# Designing a nanobody against a bacterial helix-turn-helix protein

Our target is a bacterial helix-turn-helix conjugative transposon-like domain-containing protein.

Target sequence: MNETTANTPHIQGGKGLLPYPVIVSAVSGDVDAMNTVLKYYEGYINTLSTRTMYDETGCPHPWLDMELRRRLETKLIITVMTFNVA

Starting nanobody, numbered sequentially along the chain: QVQLVESGGGLVQPGGSLRLSCAASGFPIGLLDVNWYRQVPGQGLEWVTSIRLFDLTSYADSVKGRFTVSRDNPKSTVSLQMNSLKPEDTGVYYCMARPPMRPDEQHWGQGTQVTVSS

A model of the two together, with the target as the first chain:
């Protein structure tokens, strides 16, 4: 159930969707725009790349898998380059 | 503004197949988590399947092995292939898309009817 309408024409204070012009620029090969996309998804990618490892006493410790993180960043770049934006 | 349009519903006999499509405009679907839900007559909304960023998929137990979700990023569409359909699969199928870091920002389509009966 939706409590609020999320169909405003612009992003509220860094929340919600990336501005569409940023995506268009990234697809066109603009490096600064692509870096903006990567930064927006950085937290999500880090979450997907973080494992919970348990020590000998059973205590959990987060561990960031840097190889997986780099692979997901590359996959995001490739994915963006496949978009057909008009 | 993100708009989603479902299509591909219809009437099919038990054991048959349908392919649903969810087309996104105003934002590329490849940067969203996409979910299929169904509204069964007289019952609530039921989650069916998800395809998340990086094509990570999951399925409700009731549809595993019969349904396959996929995404076409150049066309900004998600497809739901439904095989071995049963009468209990009857309902209105909705796609919902949301940013992976903003789960409360949901964008819903208007739905497509699937009817499975003799």
């Amino acid at each position: 159930m939706n409590e609020t309408t999320a169909n405003t024409p612009h992003i509220q204070g860094g929340k919600g969707l990336l501005p569409y012009p940023v995506i268009v620029s990234a697809v066109s090969g603009d490096v600064d725009a692509m870096n903006t996309v990567l930064k927006y998804y950085e937290g999500y990618i880090n979450t997907l790349s973080t494992r919970t490892m348990y020590d000998e006493t059973g205590c959990p410790h987060p561990w960031l898998d840097m190889e997986l993180r780099r692979r997901l960043e590359t996959k995001l770049i490739i994915t963006v380059m496949t978009f057909n934006v008009a | 503004q993100v708009q989603l349009v479902e299509s591909g519903g219809g009437l099919v006999q038990p054991g048959g197949s349908l392919r649903l499509s969810c087309a996104a405009s105003g934002f590329p679907i490849g940067l969203l988590d996409v979910n299929w839900y169904r509204q069964v007559p007289g019952q609530g909304l039921e989650w069916v399947t998800s395809i998340r960023l990086f094509d990570l998929t999951s399925y409700a137990d009731s549809v595993k092995g019969r349904f396959t979700v996929s995404r076409d990023n150049p066309k900004s569409t998600v497809s739901l292939q439904m095989n071995s359909l049963k009468p209990e699969d009857t309902g209105v199928y909705y796609c919902m898309a949301r940013p992976p870091m903003r789960p409360d920002e949901q964008h819903w389509g208007q739905g497509t009817q699937v009817t499975v009966s003799s």

Every structure and every change in binding here is a computational prediction, and none has been confirmed by measurement.

## 1. F27L

We begin in the binder's CDR1, where F27 rests against the target's L17 and I23. The first candidate, F27L, is a poorer predicted binder than the starting design. Leucine reaches the same residues, so the likely problem is that it covers this hydrophobic patch less fully than an aromatic ring. We keep F27.

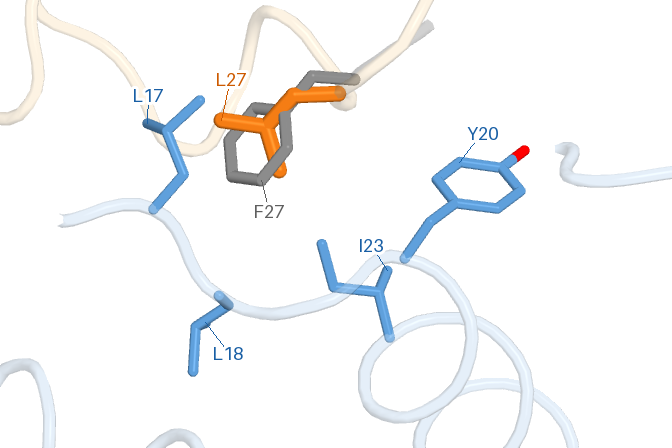
F27L near the target's L17, L18, Y20 and I23, with the old side chain gray, the new one orange and target residues blue. The close-ups each come from a single predicted structure, whose polar contacts are dashed; the text counts only contacts that most of the models share.

## 2. G26V+F27I

Next, F27I changes the same ring, while G26V replaces a glycine that only grazes the target's Y20. Predicted affinity falls. I27 makes no lasting contact, V26 adds none, and the binder's P28 loses the target's Y20. Losing the ring is a plausible cause, though we cannot separate the two substitutions.

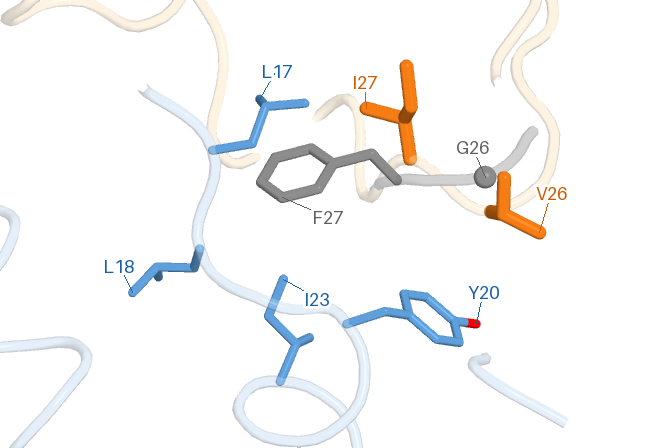
G26V+F27I, shown with the target's L17, L18, Y20 and I23.

## 3. L31R

Further along CDR1, L31 sits among the target's I23, Y41 and F83, and its backbone hydrogen-bonds to Y41. With L31R, predicted binding is far weaker. No reliable bound arrangement emerges, so we have no new contacts to read. Presumably a long, charged side chain is costly to bury in such a nonpolar site.

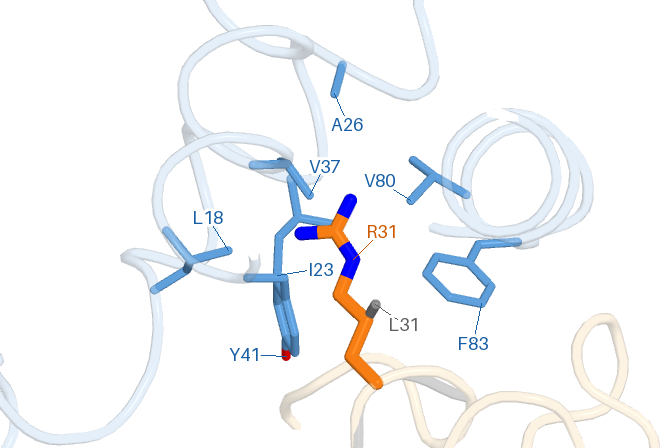
L31R laid onto the earlier design's pose, with target residues including I23, Y41, V80 and F83.

## 4. P99R

Now to CDR3, where the binder's P99 lies against the target's L17. The P99R candidate is far inferior by the score. Arginine keeps L17 and hydrogen-bonds to the target's Y40, but CDR1 pays a price: F27, P28 and L31 lose the target's L17, Y20 and I23, respectively. Proline's compact, rigid ring may be what lets both loops sit properly.

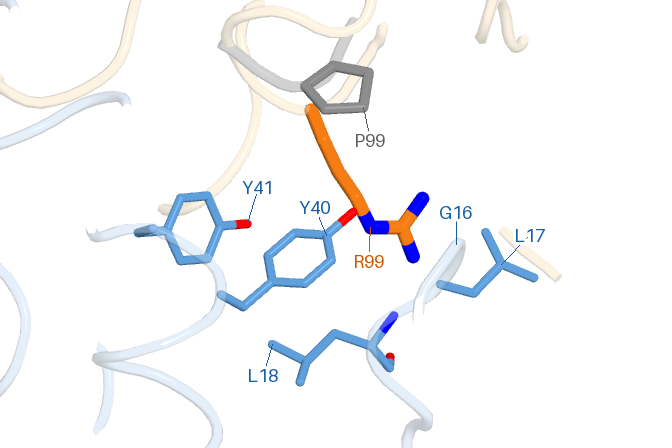
P99R beside the target's G16, L17, L18, Y40 and Y41.

## 5. D33N+R102V

This candidate changes the binder's D33, a CDR1 residue that just brushes the target's Y44, and R102, which leans on the target's K15 from CDR3. D33N+R102V is a better predicted binder and becomes the current lead.

N33 still only brushes Y44, and V102 lies lightly against the target's G16 and Y40, so the contacts do not explain the gain. Removing a charge near Y44 could help, as could taking an arginine away from a lysine, but neither substitution is isolated here.

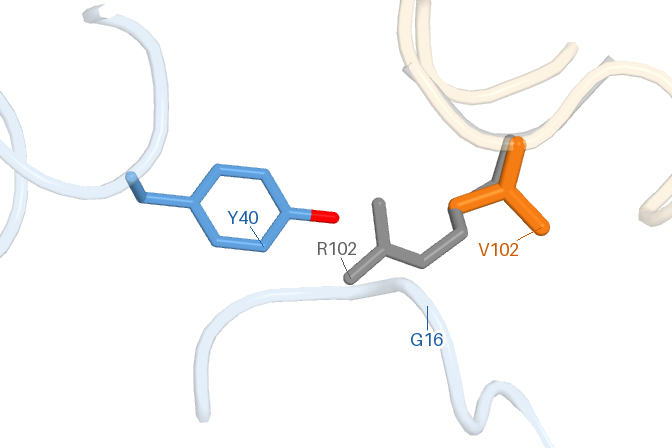
R102V near the target's G16 and Y40, with the old binder laid onto the new pose.

## 6. L56F

In CDR2, the binder's L56 meets the target's L48. With L56F, predicted affinity is essentially unchanged. The ring makes only glancing contact with L48, which suggests that extra bulk finds nothing to fill here. The current lead keeps L56.

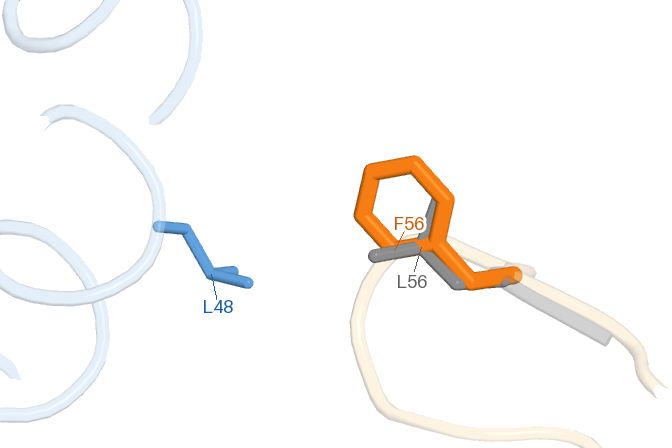
L56F next to the target's L48.

## 7. M101F+Q106E

Back in CDR3, M101 rests on the target's Y44, while Q106 has no consistent partner. Predicted binding is weaker for M101F+Q106E.

F101 spreads over the target's K15, Y40, Y41 and Y44, and E106 stays unengaged. But the binder shifts: its L31 leaves the target's I23 and F83 for L76, T79 and V80, and its P28 loses Y20. The ring may gain its contacts at CDR1's expense, although the new charge could also contribute.

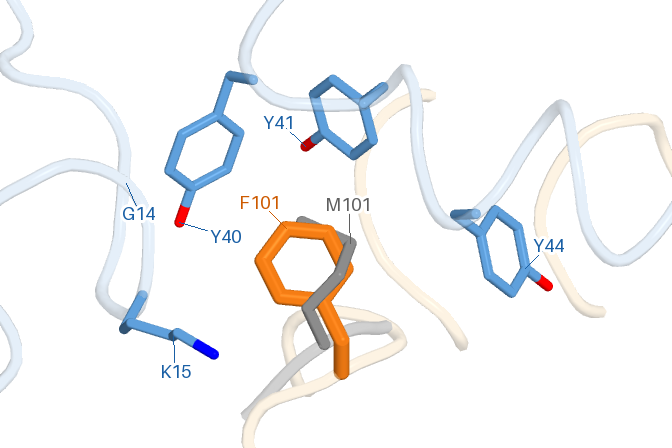
M101F among the target's G14, K15, Y40, Y41 and Y44, with the old binder laid onto the new pose.

## 8. P28Q

The binder's P28, in CDR1, nestles against the target's Y20, I23 and F83. P28Q gives a poorer predicted binder. Glutamine retains only F83, and the neighboring F27 loses the target's L18. Proline probably supplies both a nonpolar surface and a firm loop shape, which a flexible, polar residue cannot match.

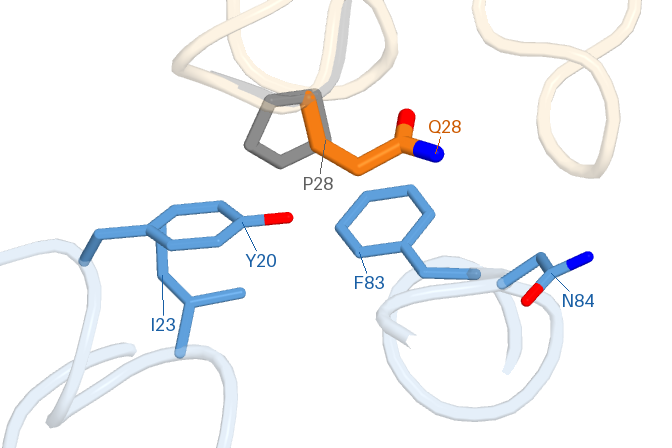
P28Q with the target's Y20, I23, F83 and N84.

## 9. G30I+M101W

Here two loops change together. G30 in CDR1 skims the target's T79 and F83, and M101 in CDR3 lies on its Y44. With G30I+M101W, predicted affinity falls sharply, and no trustworthy complex is modelled. Both substitutions add bulk, so crowding is a reasonable guess, but we cannot say which is responsible.

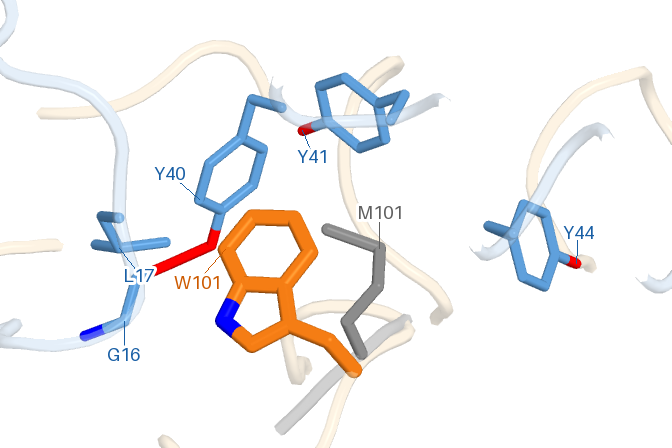
M101W laid onto the earlier design's pose, near the target's G16, L17, Y40, Y41 and Y44.

## 10. R52D

Consider R52 in the binder's CDR2, which has only a fleeting contact with the target's Y44. R52D reverses its charge. Predicted binding is stronger, and this candidate takes over as the current lead, carrying D33N+R102V with it.

D52 both packs against Y44 and hydrogen-bonds to it, and the backbone of the binder's F54 gains a hydrogen bond to the target's K75. A short carboxylate seems well placed to accept a bond from the tyrosine hydroxyl and draw CDR2 in.

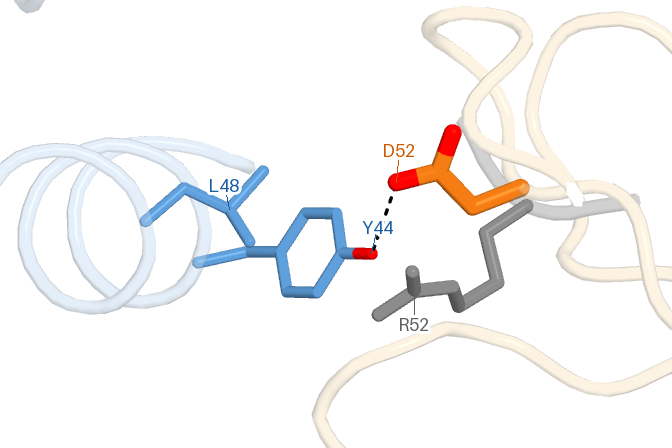
R52D beside the target's Y44 and L48.

## 11. L53F

Next door in CDR2, L53 touches the target's Y41 and Y44. L53F is a much poorer predicted binder than the current lead. The ring keeps both tyrosines and reaches the target's L76, but its neighbors suffer: the binder's D52, F54 and L56 lose their packing against Y44, L76 and L48, respectively. It appears too large, wedging the rest of the loop away.

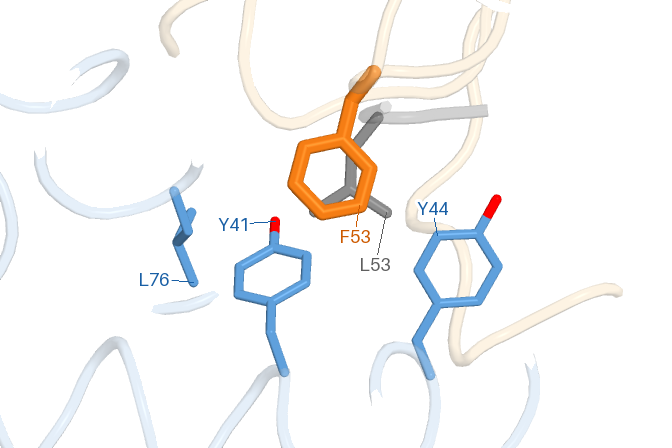
L53F with the target's Y41, Y44 and L76.

## 12. L31F

We return to the binder's L31, seated among the target's I23, Y41 and F83, and substitute phenylalanine. Predicted affinity drops steeply. F31 preserves those contacts and the backbone hydrogen bond, and even adds the target's T79 and V80, while framework residue N73 loses the target's F83. Those changes hardly explain so large a fall. The ring may overfill a site that suits leucine.

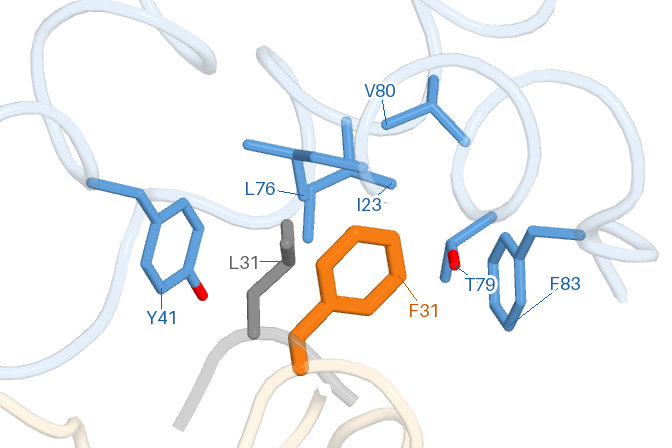
L31F among the target's I23, Y41, L76, T79, V80 and F83.

## 13. D52F

The binder's D52 lies against the target's Y44 and hydrogen-bonds to it. D52F is inferior by the score. The ring scarcely meets Y44, the bond is gone, and the binder moves much as in candidate 7, with its L31 sliding from the target's I23 and F83 toward L76, T79 and V80. Neither arginine nor phenylalanine engages Y44 well, so a short hydrogen-bond acceptor is probably what fits.

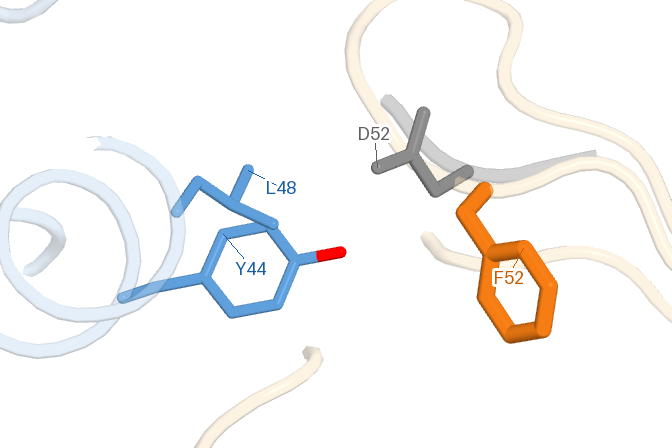
D52F near the target's Y44 and L48.

## 14. G30K

In CDR1, G30 passes lightly over the target's T79 and F83. With G30K, predicted binding weakens. Lysine makes fuller contact with both, but the binder's N73 loses its hold on F83. A side chain here may compete with N73 for space, or the loop may need glycine's backbone freedom. Either would also fit candidate 9.

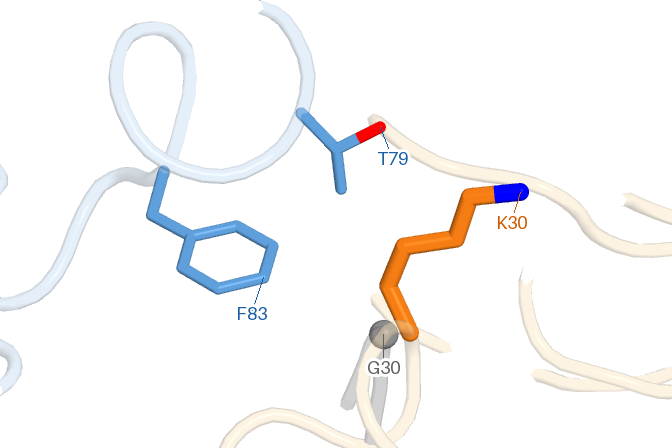
G30K with the target's T79 and F83.

## 15. L53I

Again we take the binder's L53, against the target's Y41 and Y44, this time substituting isoleucine. Predicted affinity rises, and L53I joins the current lead. The partners are unchanged, so contacts alone offer no explanation. Isoleucine branches closer to the backbone, and may fit the tyrosines more snugly or steady the loop without phenylalanine's bulk.

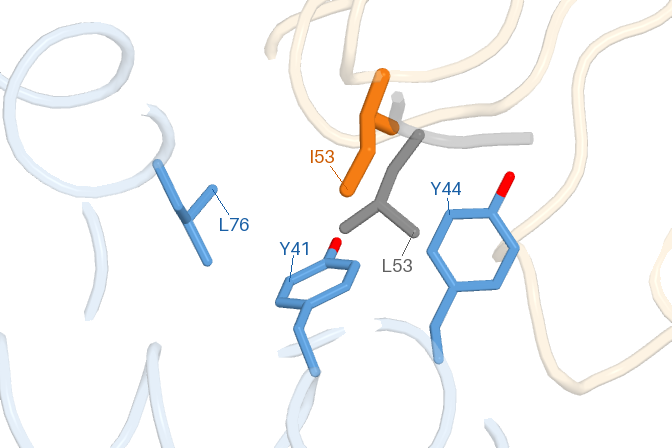
L53I beside the target's Y41, Y44 and L76.

## 16. V102R

In the current lead, V102 of CDR3 rests on the target's K15. V102R restores the original residue, and predicted binding stays about the same. Arginine settles against the target's G16 instead. The position looks tolerant, which hints that D33N mattered more in candidate 5, although the surrounding design has since changed. We keep V102.

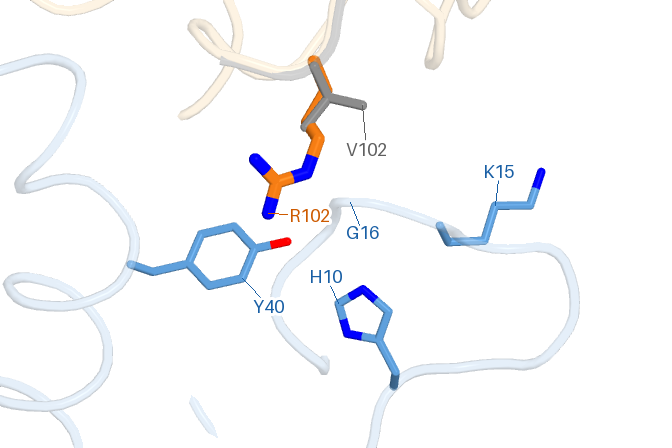
V102R near the target's H10, K15, G16 and Y40.

## 17. R98G

The binder's R98, in CDR3, makes no persistent contact with the target. The R98G candidate is comparable by the score. Glycine makes none either, though the adjacent P99 picks up the target's Y40. The arginine side chain seems to contribute little, and the current lead stands.

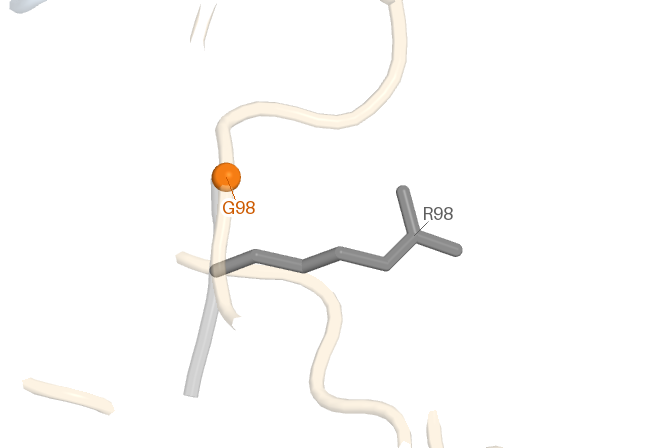
R98G, with no target residue close enough to be drawn.

## What this target wants

The best design is candidate 15, which carries D33N+R52D+L53I+R102V. It is a far better predicted binder than the starting design, and its interface is modelled with confidence.

Final sequence: QVQLVESGGGLVQPGGSLRLSCAASGFPIGLLNVNWYRQVPGQGLEWVTSIDIFDLTSYADSVKGRFTVSRDNPKSTVSLQMNSLKPEDTGVYYCMARPPMVPDEQHWGQGTQVTVSS

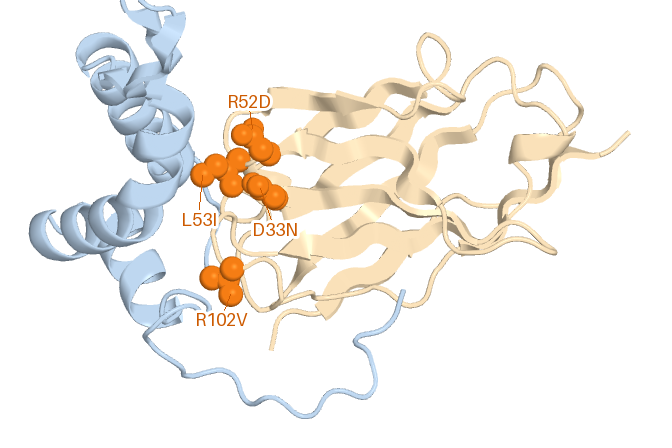
The final complex, with the target pale blue, the binder pale orange and side chains that differ from the start as orange spheres.

In CDR1, the predictions favor closely fitted nonpolar residues: an aromatic F27 against the target's L17, L18 and I23, a rigid P28 against its Y20, I23 and F83, and L31 among its I23, Y41 and F83. Glycine is preferred at binder position 30, perhaps leaving room for framework N73 to reach F83.

In CDR2, they favor a short hydrogen-bond acceptor, D52, for the target's Y44, and a compact, branched I53 against its Y41 and Y44. The binder's F54, never varied, lies in a largely hydrophobic patch formed by the target's Y44, I45, L48, L72, K75 and L76. Leucine is enough at binder position 56.

In CDR3, they favor keeping P99 on the target's L17. The binder's P100, also never varied, and M101 help cover the target's Y44, while positions 98 and 102 tolerate the changes tried.

Finally, the predictions argue against a charge at binder position 31, aromatic rings at 31, 52 or 53, and the loss of either proline at 28 or 99. Rings at 101 are suspect too, though they were tried only in combination. On this target, a larger side chain often gains contacts while its neighbors lose theirs, so the predictions favor residues that let all three loops stay seated together.